Mutating a minibinder against a ring-hydroxylating dioxygenase beta subunit

The binder covers a surface made of a positively charged helix, a partly hydrophobic strand and neighbouring loops on the beta subunit of a ring-hydroxylating dioxygenase from Gammaproteobacteria. All structures and binding outcomes here are computed predictions, not measurements.

Target sequence: MNNISNAEVNGLRPEIENFLYREARMMDKHQFDDWEAMWSDKGVYWVPCAHDSDPMTEVSIIYANRAGIATRLGRMRSKAMYVQDPRSICSRIVGNIEVYPGEDGGVTTYSTFNITEFKRRGHLTHQTTWSGHSEHKLSRHGDQWLMDYKKVTLLNSDGEIPALGFLV

Starting binder, 81 residues: SLEKYLIEVEDQFGEVFLNALERALEKIKELKEKTGKPVSEKEVKKILERAFEKAKKFKGIKEEDEKKLLEIAMEAVKEIQ

Folding the sequences together gives this model.
Amino acid sequence: MNNISNAEVNGLRPEIENFLYREARMMDKHQFDDWEAMWSDKGVYWVPCAHDSDPMTEVSIIYANRAGIATRLGRMRSKAMYVQDPRSICSRIVGNIEVYPGEDGGVTTYSTFNITEFKRRGHLTHQTTWSGHSEHKLSRHGDQWLMDYKKVTLLNSDGEIPALGFLV
Amino acid sequence: SLEKYLIEVEDQFGEVFLNALERALEKIKELKEKTGKPVSEKEVKKILERAFEKAKKFKGIKEEDEKKLLEIAMEAVKEIQ
């Protein structure tokens, strides 16, 4: 078990922040291939229905290993063939970033996000705000960081989530 | 294709019911691998109903929509067997 020190984490903070900001941009721009490439082979992506839920015994909005992530992105790419309306235009802010030591030279981060989504339906537009918290576990692979784990807790995660047309 | 049915469930019933369906599909795949045979339609229905009962705890569903969901899910299972 080779956890990095707090001093080492402090030195890594700028590149970890850049990772999170780059992820936010990939998600906002629907860069599915680029976002998929940010995941390690161990990736686990979890969007729970309730605080403190158990993904093994309770349903989730999303709970996917690396293969499940690929399948979800395949579906998101394919929806353009079934839906006439353009994809949502998103702009998100990621903030309140905390960075802590993780295992094997990795880090754990916590952050808050606020997403403004514009959705066009014919001549009408709808603007929606999505807010919540993210937890990432990142591991170093050569000169780059990859996600081993991402947990997203949405403010309205009580089961009233329609189909998400964008990445969270 | 399987993807068509998954998109349909997501669009009509939302992410939680899609998650439940995906978990059920994984269980059915595992059972098929263990036995070397397709899982019976009766057992498939039980697995699907059990999975959707868990989802119903978080998101209500009208009886008519639940029936439709089960019909789509049964078709999705045919794609993996």
């Amino acid at each position: 078990m080779n956890n990095i020190s707090n001093a080492e984490v402090n030195g890594l903070r700028p590149e970890i922040e850049n990772f999170l900001y780059r992820e936010a941009r990939m998600m906002d721009k629907h860069q599915f291939d680029d976002w998929e490439a940010m995941w390690s082979d161990k990736g686990v992506y979890w969007v729970p229905c309730a605080h403190d839920s158990d993904p093994m015994t309770e349903v989730s909005i999303i709970y996917a290993n690396r293969a499940g992530i690929a399948t979800r992105l395949g579906r998101m790419r394919s929806k353009a063939m079934y839906v006439q309306d353009p994809r949502s235009i998103c702009s998100r802010i990621v903030g309140n970033i905390e960075v802590y030591p993780g295992e094997d030279g990795g880090v754990t981060t916590y952050s808050t996000f606020n997403i403004t989504e514009f959705k066009r339906r014919g001549h009408l537009t709808h603007q929606t705000t999505w807010s919540g918290h993210s937890e990432h576990k990142l591991s170093r692979h050569g000169d780059q960081w990859l996600m081993d784990y991402k947990k997203v807790t949405l403010l309205n995660s009580d089961g009233e989530i329609p189909a998400l047309g964008f990445l969270v | 294709s399987l993807e068509k049915y998954l998109i349909e469930v997501e669009d009509q019933f939302g992410e939680v019911f899609l998650n439940a369906l995906e978990r059920a599909l994984e269980k059915i795949k595992e059972l098929k691998e263990k036995t070397g045979k397709p899982v019976s339609e009766k057992e498939v229905k039980k697995i699907l109903e059990r999975a959707f009962e868990k989802a119903k705890k978080f998101k209500g569903i009208k009886e008519e929509d639940e029936k439709k969901l089960l019909e789509i899910a049964m078709e999705a299972v045919k794609e993996i067997q």

The binder's first helix lies against the target helix bearing R72, R75 and K79. Its second helix crosses target V59 and I61, and its third reaches target C49.

The first design combines L18→A in the second helix with A55→V in the third, and predicted binding is reduced against the start, which remains the reference. Binder L18 only grazes target R72 and R75, as A55 does target V59. The mutant has no reliable placement, and neither mutation can be blamed separately.

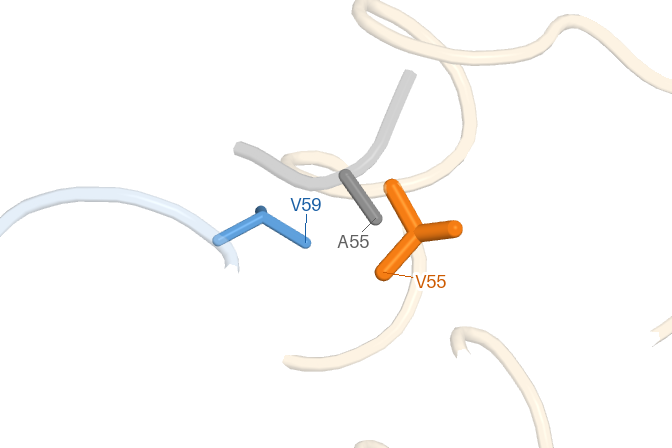
A55→V near target V59, with the old side chain gray, the new one orange and target residues blue. Only one of the repeated predictions is pictured each time, with dashes for its possible hydrogen bonds; only those that persist from model to model count as bonds in the text.

L6→M, in the first helix, leaves predicted binding essentially unchanged. Both hydrophobic side chains rest against target R75 and appear to do the same job. The reference keeps L6.

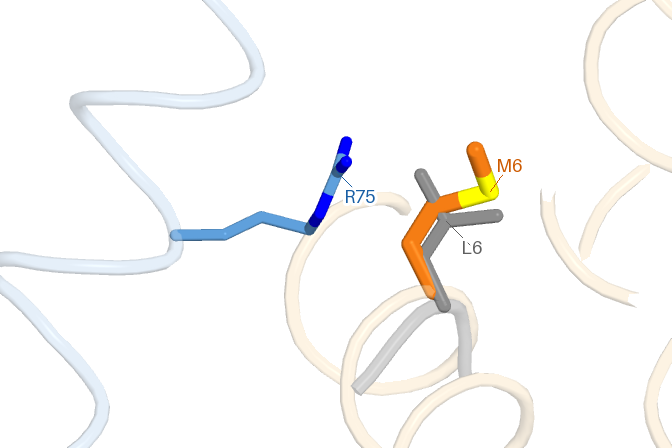
L6→M beside target R75.

E10→K, also in the first helix, comes out behind in the prediction. The glutamate forms salt bridges with target R72 and K79 and touches A163, while the lysine design cannot be placed with confidence. Repulsion between positive charges is a plausible cause.

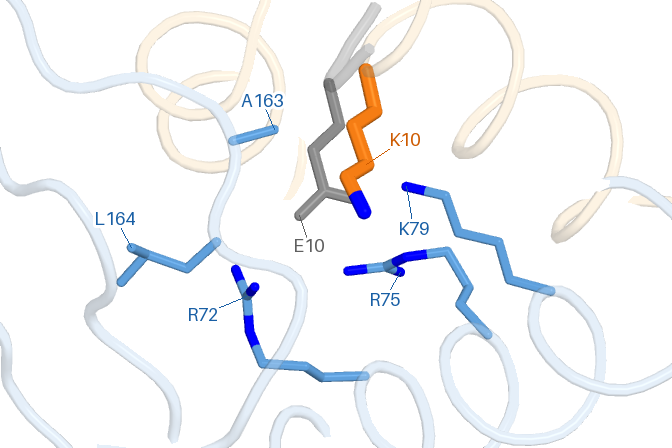
E10→K with target R72, R75, K79, A163 and L164.

With E10→A, predicted affinity rises sharply, and this design becomes the reference. Alanine gives up the salt bridges and only brushes target R75 and A163. Nearby, binder I7 trades target Y82 for A80 and M81, and binder E3 loses its hydrogen bonds to target R75 and S78. Since alanine outdoes both glutamate and lysine, a small, neutral side chain may let the helix settle better than a long, charged one.

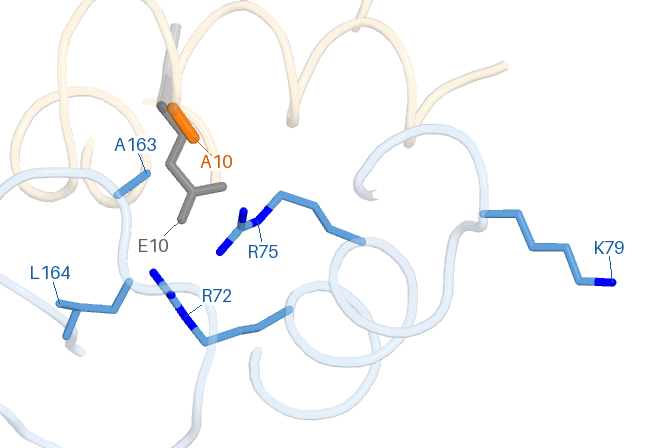
E10→A with target R72, R75, K79, A163 and L164.

L18→Y is predicted to be very harmful. In the reference, this leucine lies against target R75; with tyrosine, the binder's position is uncertain. The larger ring may be hard to accommodate in this setting, though no contacts confirm that.

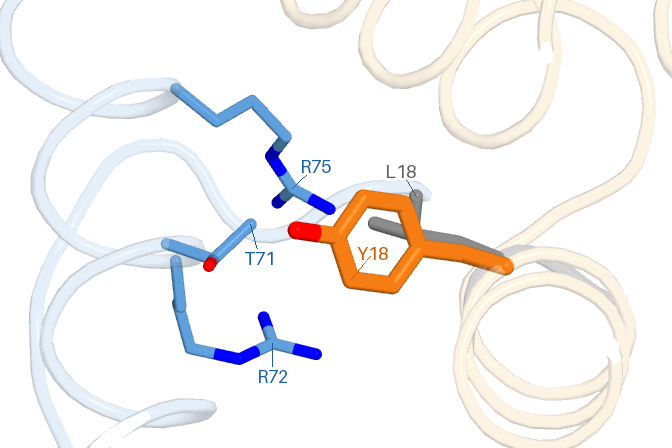
L18→Y beside target T71, R72 and R75.

Pairing V16→I with L18→Y also makes predicted binding much weaker. Binder V16, in the second helix, sits on target V59 and I61, and L18 on target R75. No dependable complex emerges for the pair, so isoleucine does not rescue the tyrosine.

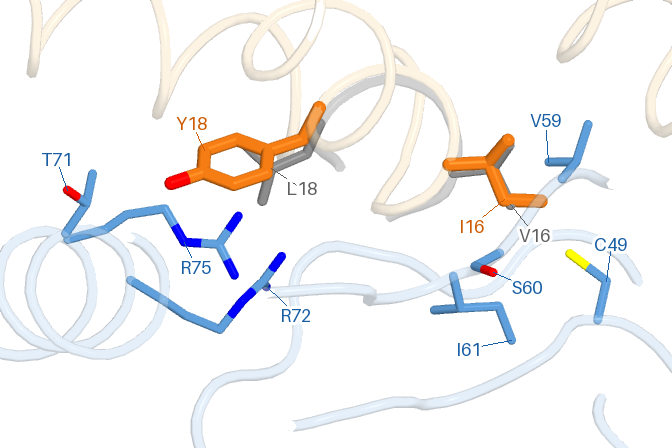
V16→I and L18→Y with target V59, I61, R72 and R75.

E3→Y, early in the first helix, comes out far behind in the prediction. Glutamate rests on target R75 and S78, whereas tyrosine scarcely reaches T71. Binder E22 gains a salt bridge to target R75, but binder L6 and I7 lose target R75 and A80 respectively, suggesting a displaced first helix.

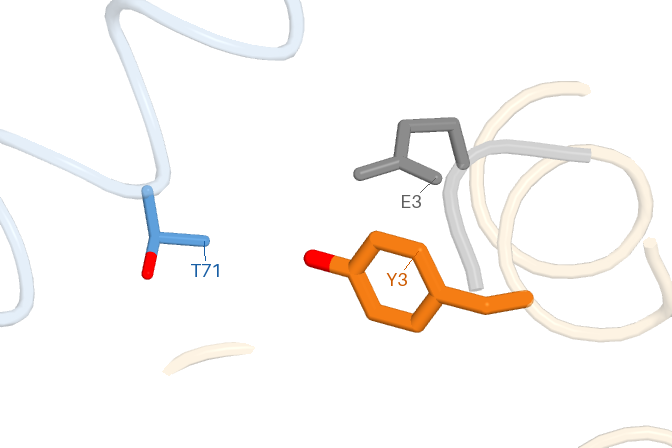
E3→Y near target T71, with the old binder laid onto the new pose.

The next design makes I7→L in the first helix and E26→Y in the second, and predicted affinity falls steeply. Leucine keeps target R75 and M81 but loses A80, and binder E3 leaves target S78. Tyrosine keeps target A67 and adds packing and a hydrogen bond with N65. Those additions do not save the design, and either mutation could be responsible.

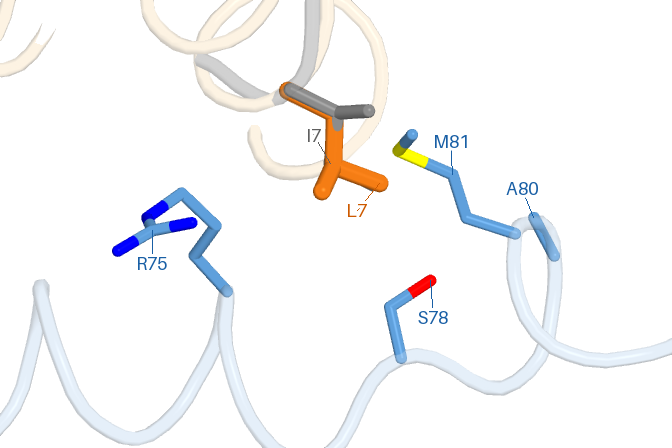
I7→L with target R75, S78, A80 and M81.

E26→Q greatly reduces predicted binding. The glutamate lies against target A67, and the glutamine design has no trustworthy pose. The contacts do not explain why removing the charge while keeping a similar polar shape costs so much.

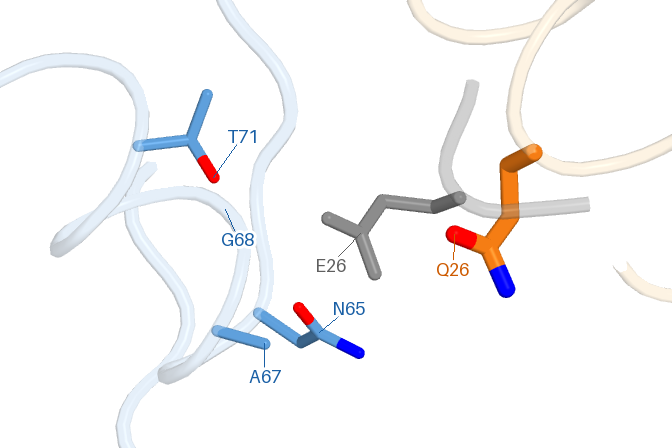
E26→Q with target N65, A67, G68 and T71.

V16→S and E22→G, both in the second helix, are together predicted to be very harmful. Serine only skims target V59 and I61, where valine fits against them, and glycine loses the salt bridge to target R72. Lost hydrophobic contact, lost charge pairing and glycine's tendency to loosen helices could each contribute.

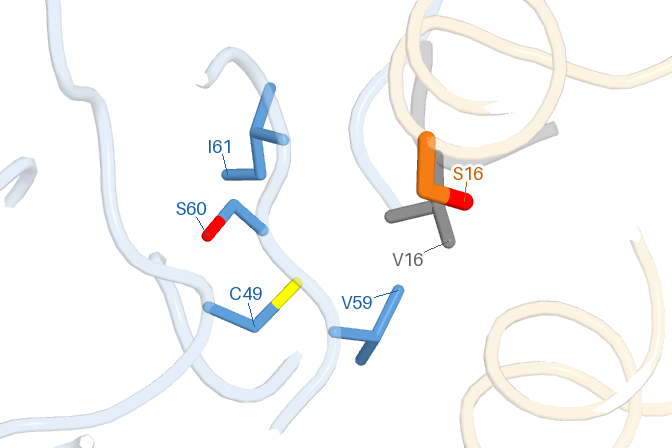
V16→S with target C49, V59, S60 and I61.

With V16→I alone, predicted binding is much weaker. Valine's contact with target V59 and I61 gives way to an uncertain complex. Isoleucine is just one carbon larger, which suggests that this hydrophobic site has little spare room.

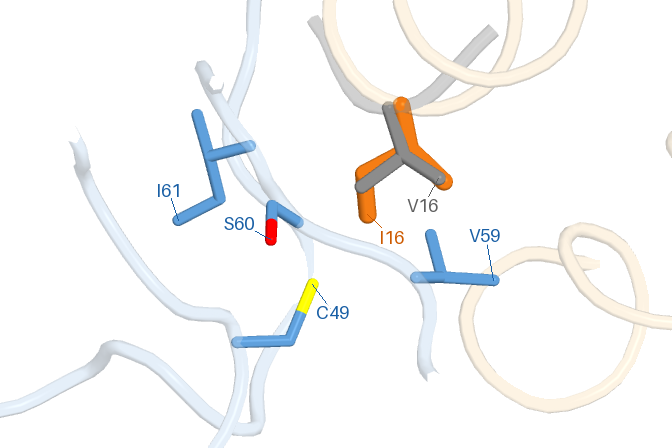
V16→I with target C49, V59, S60 and I61.

Combining E3→Y with L18→Y improves predicted binding, and both join A10 in the reference. Binder Y3 lies on target G74 and R75, where glutamate touched R75 and S78, and Y18 adds target R72 to leucine's contact with R75. Binder E22 exchanges its salt bridge with target R72 for packing against G68 and T71, while binder E26 gains a hydrogen bond to target N65. Aromatic rings suit arginine and the exposed backbone at a glycine, yet each mutation alone is very harmful in the prediction. The two may support a shifted fit that neither can hold separately.

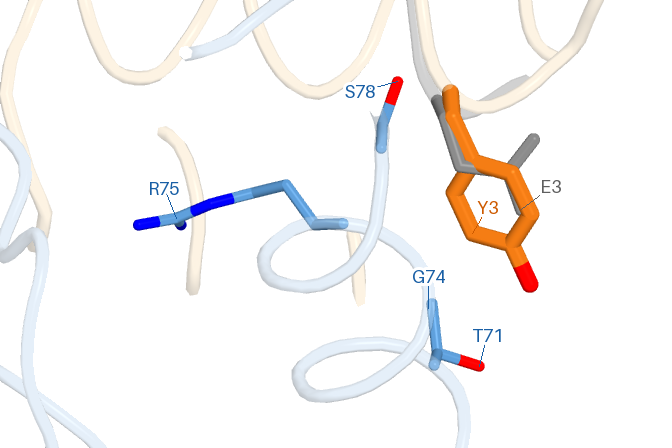
E3→Y with target T71, G74, R75 and S78.

Predicted affinity falls sharply with E15→R in the second helix and K59→Y in a loop. Binder E15 forms salt bridges with target R72 and R75 and hydrogen bonds with the backbone of I161 and L164; binder K59 touches target E160. The mutant cannot be placed reliably. An arginine facing those arginines is a likely problem, although the two mutations are not tested apart.

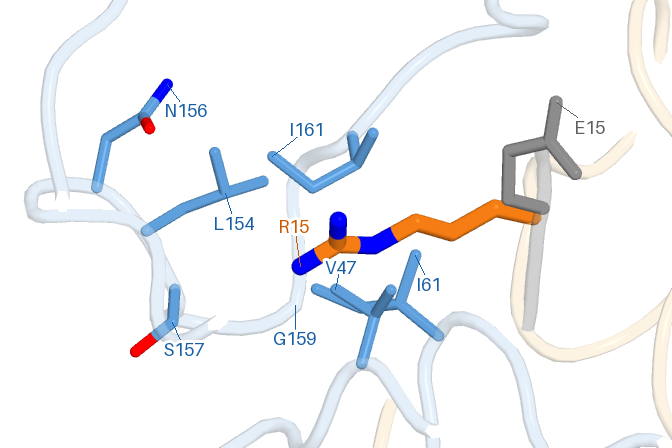
E15→R laid onto the earlier design's pose, with target residues including I61, L154 and I161.

Y3→E with Y18→A comes out far behind in the prediction. Glutamate still touches target G74 and R75, but alanine loses R72 and hardly reaches R75. Binder E22 also leaves target G68, and E26 loses its bond to target N65. This fits the idea that the tyrosines work together.

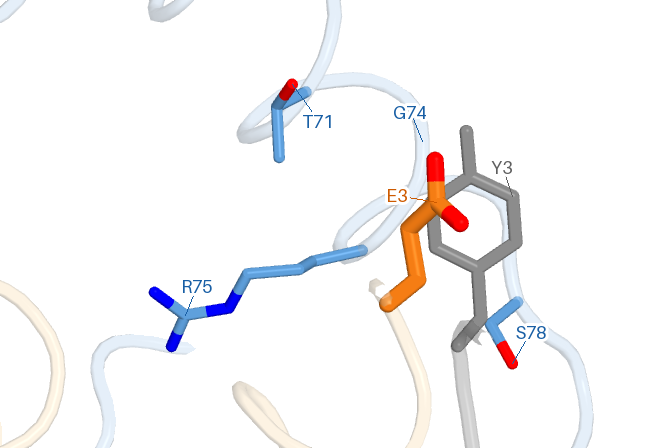
Y3→E with target T71, G74, R75 and S78.

E26→L is predicted to be helpful and is carried forward. The hydrogen bond to target N65 gives way to packing against A67, and binder R23 regains a hydrogen bond to the backbone of target P55. A nonpolar side chain may suit the alanine's methyl group better than glutamate or glutamine does, though glutamine and tyrosine are tried here only on an earlier reference.

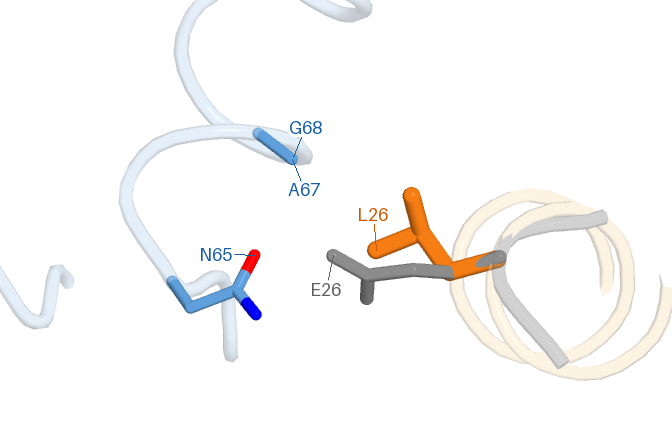
E26→L with target N65, A67 and G68.

The best design overall carries E3→Y, E10→A, L18→Y and E26→L. Its modelled interface is confident, and its predicted binding is much stronger than that of the start.

Final sequence: SLYKYLIEVADQFGEVFYNALERALLKIKELKEKTGKPVSEKEVKKILERAFEKAKKFKGIKEEDEKKLLEIAMEAVKEIQ

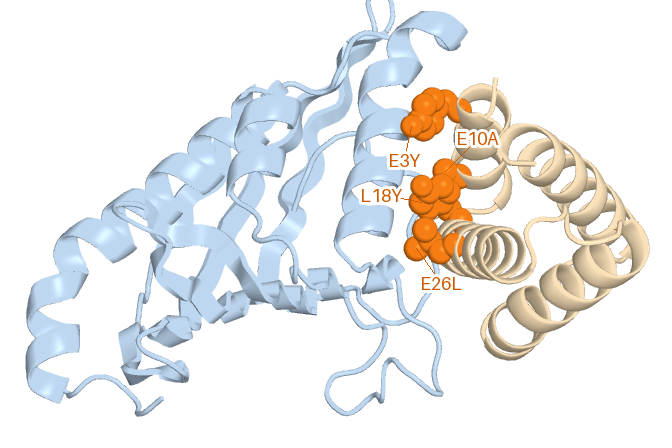
The final complex, with the target pale blue, the binder pale orange and side chains that differ from the start as orange spheres.

The predictions favor a binder organized around target R72 and R75: an acidic E15 to pair with them, a small, neutral residue at binder position 10, and tyrosines introduced together at positions 3 and 18. They also favor valine at binder position 16, against target V59 and I61, and leucine at 26, against target A67. Binder I7, D11, N19, E22, R23 and F58 add to the modelled interface, but none is tested alone. The changes to avoid are a long, charged side chain at 10, either tyrosine without the other, isoleucine at 16 and glutamine at 26. Paired mutations also warn, less firmly, against a positive charge at 15, serine at 16, alanine at 18 and glycine at 22.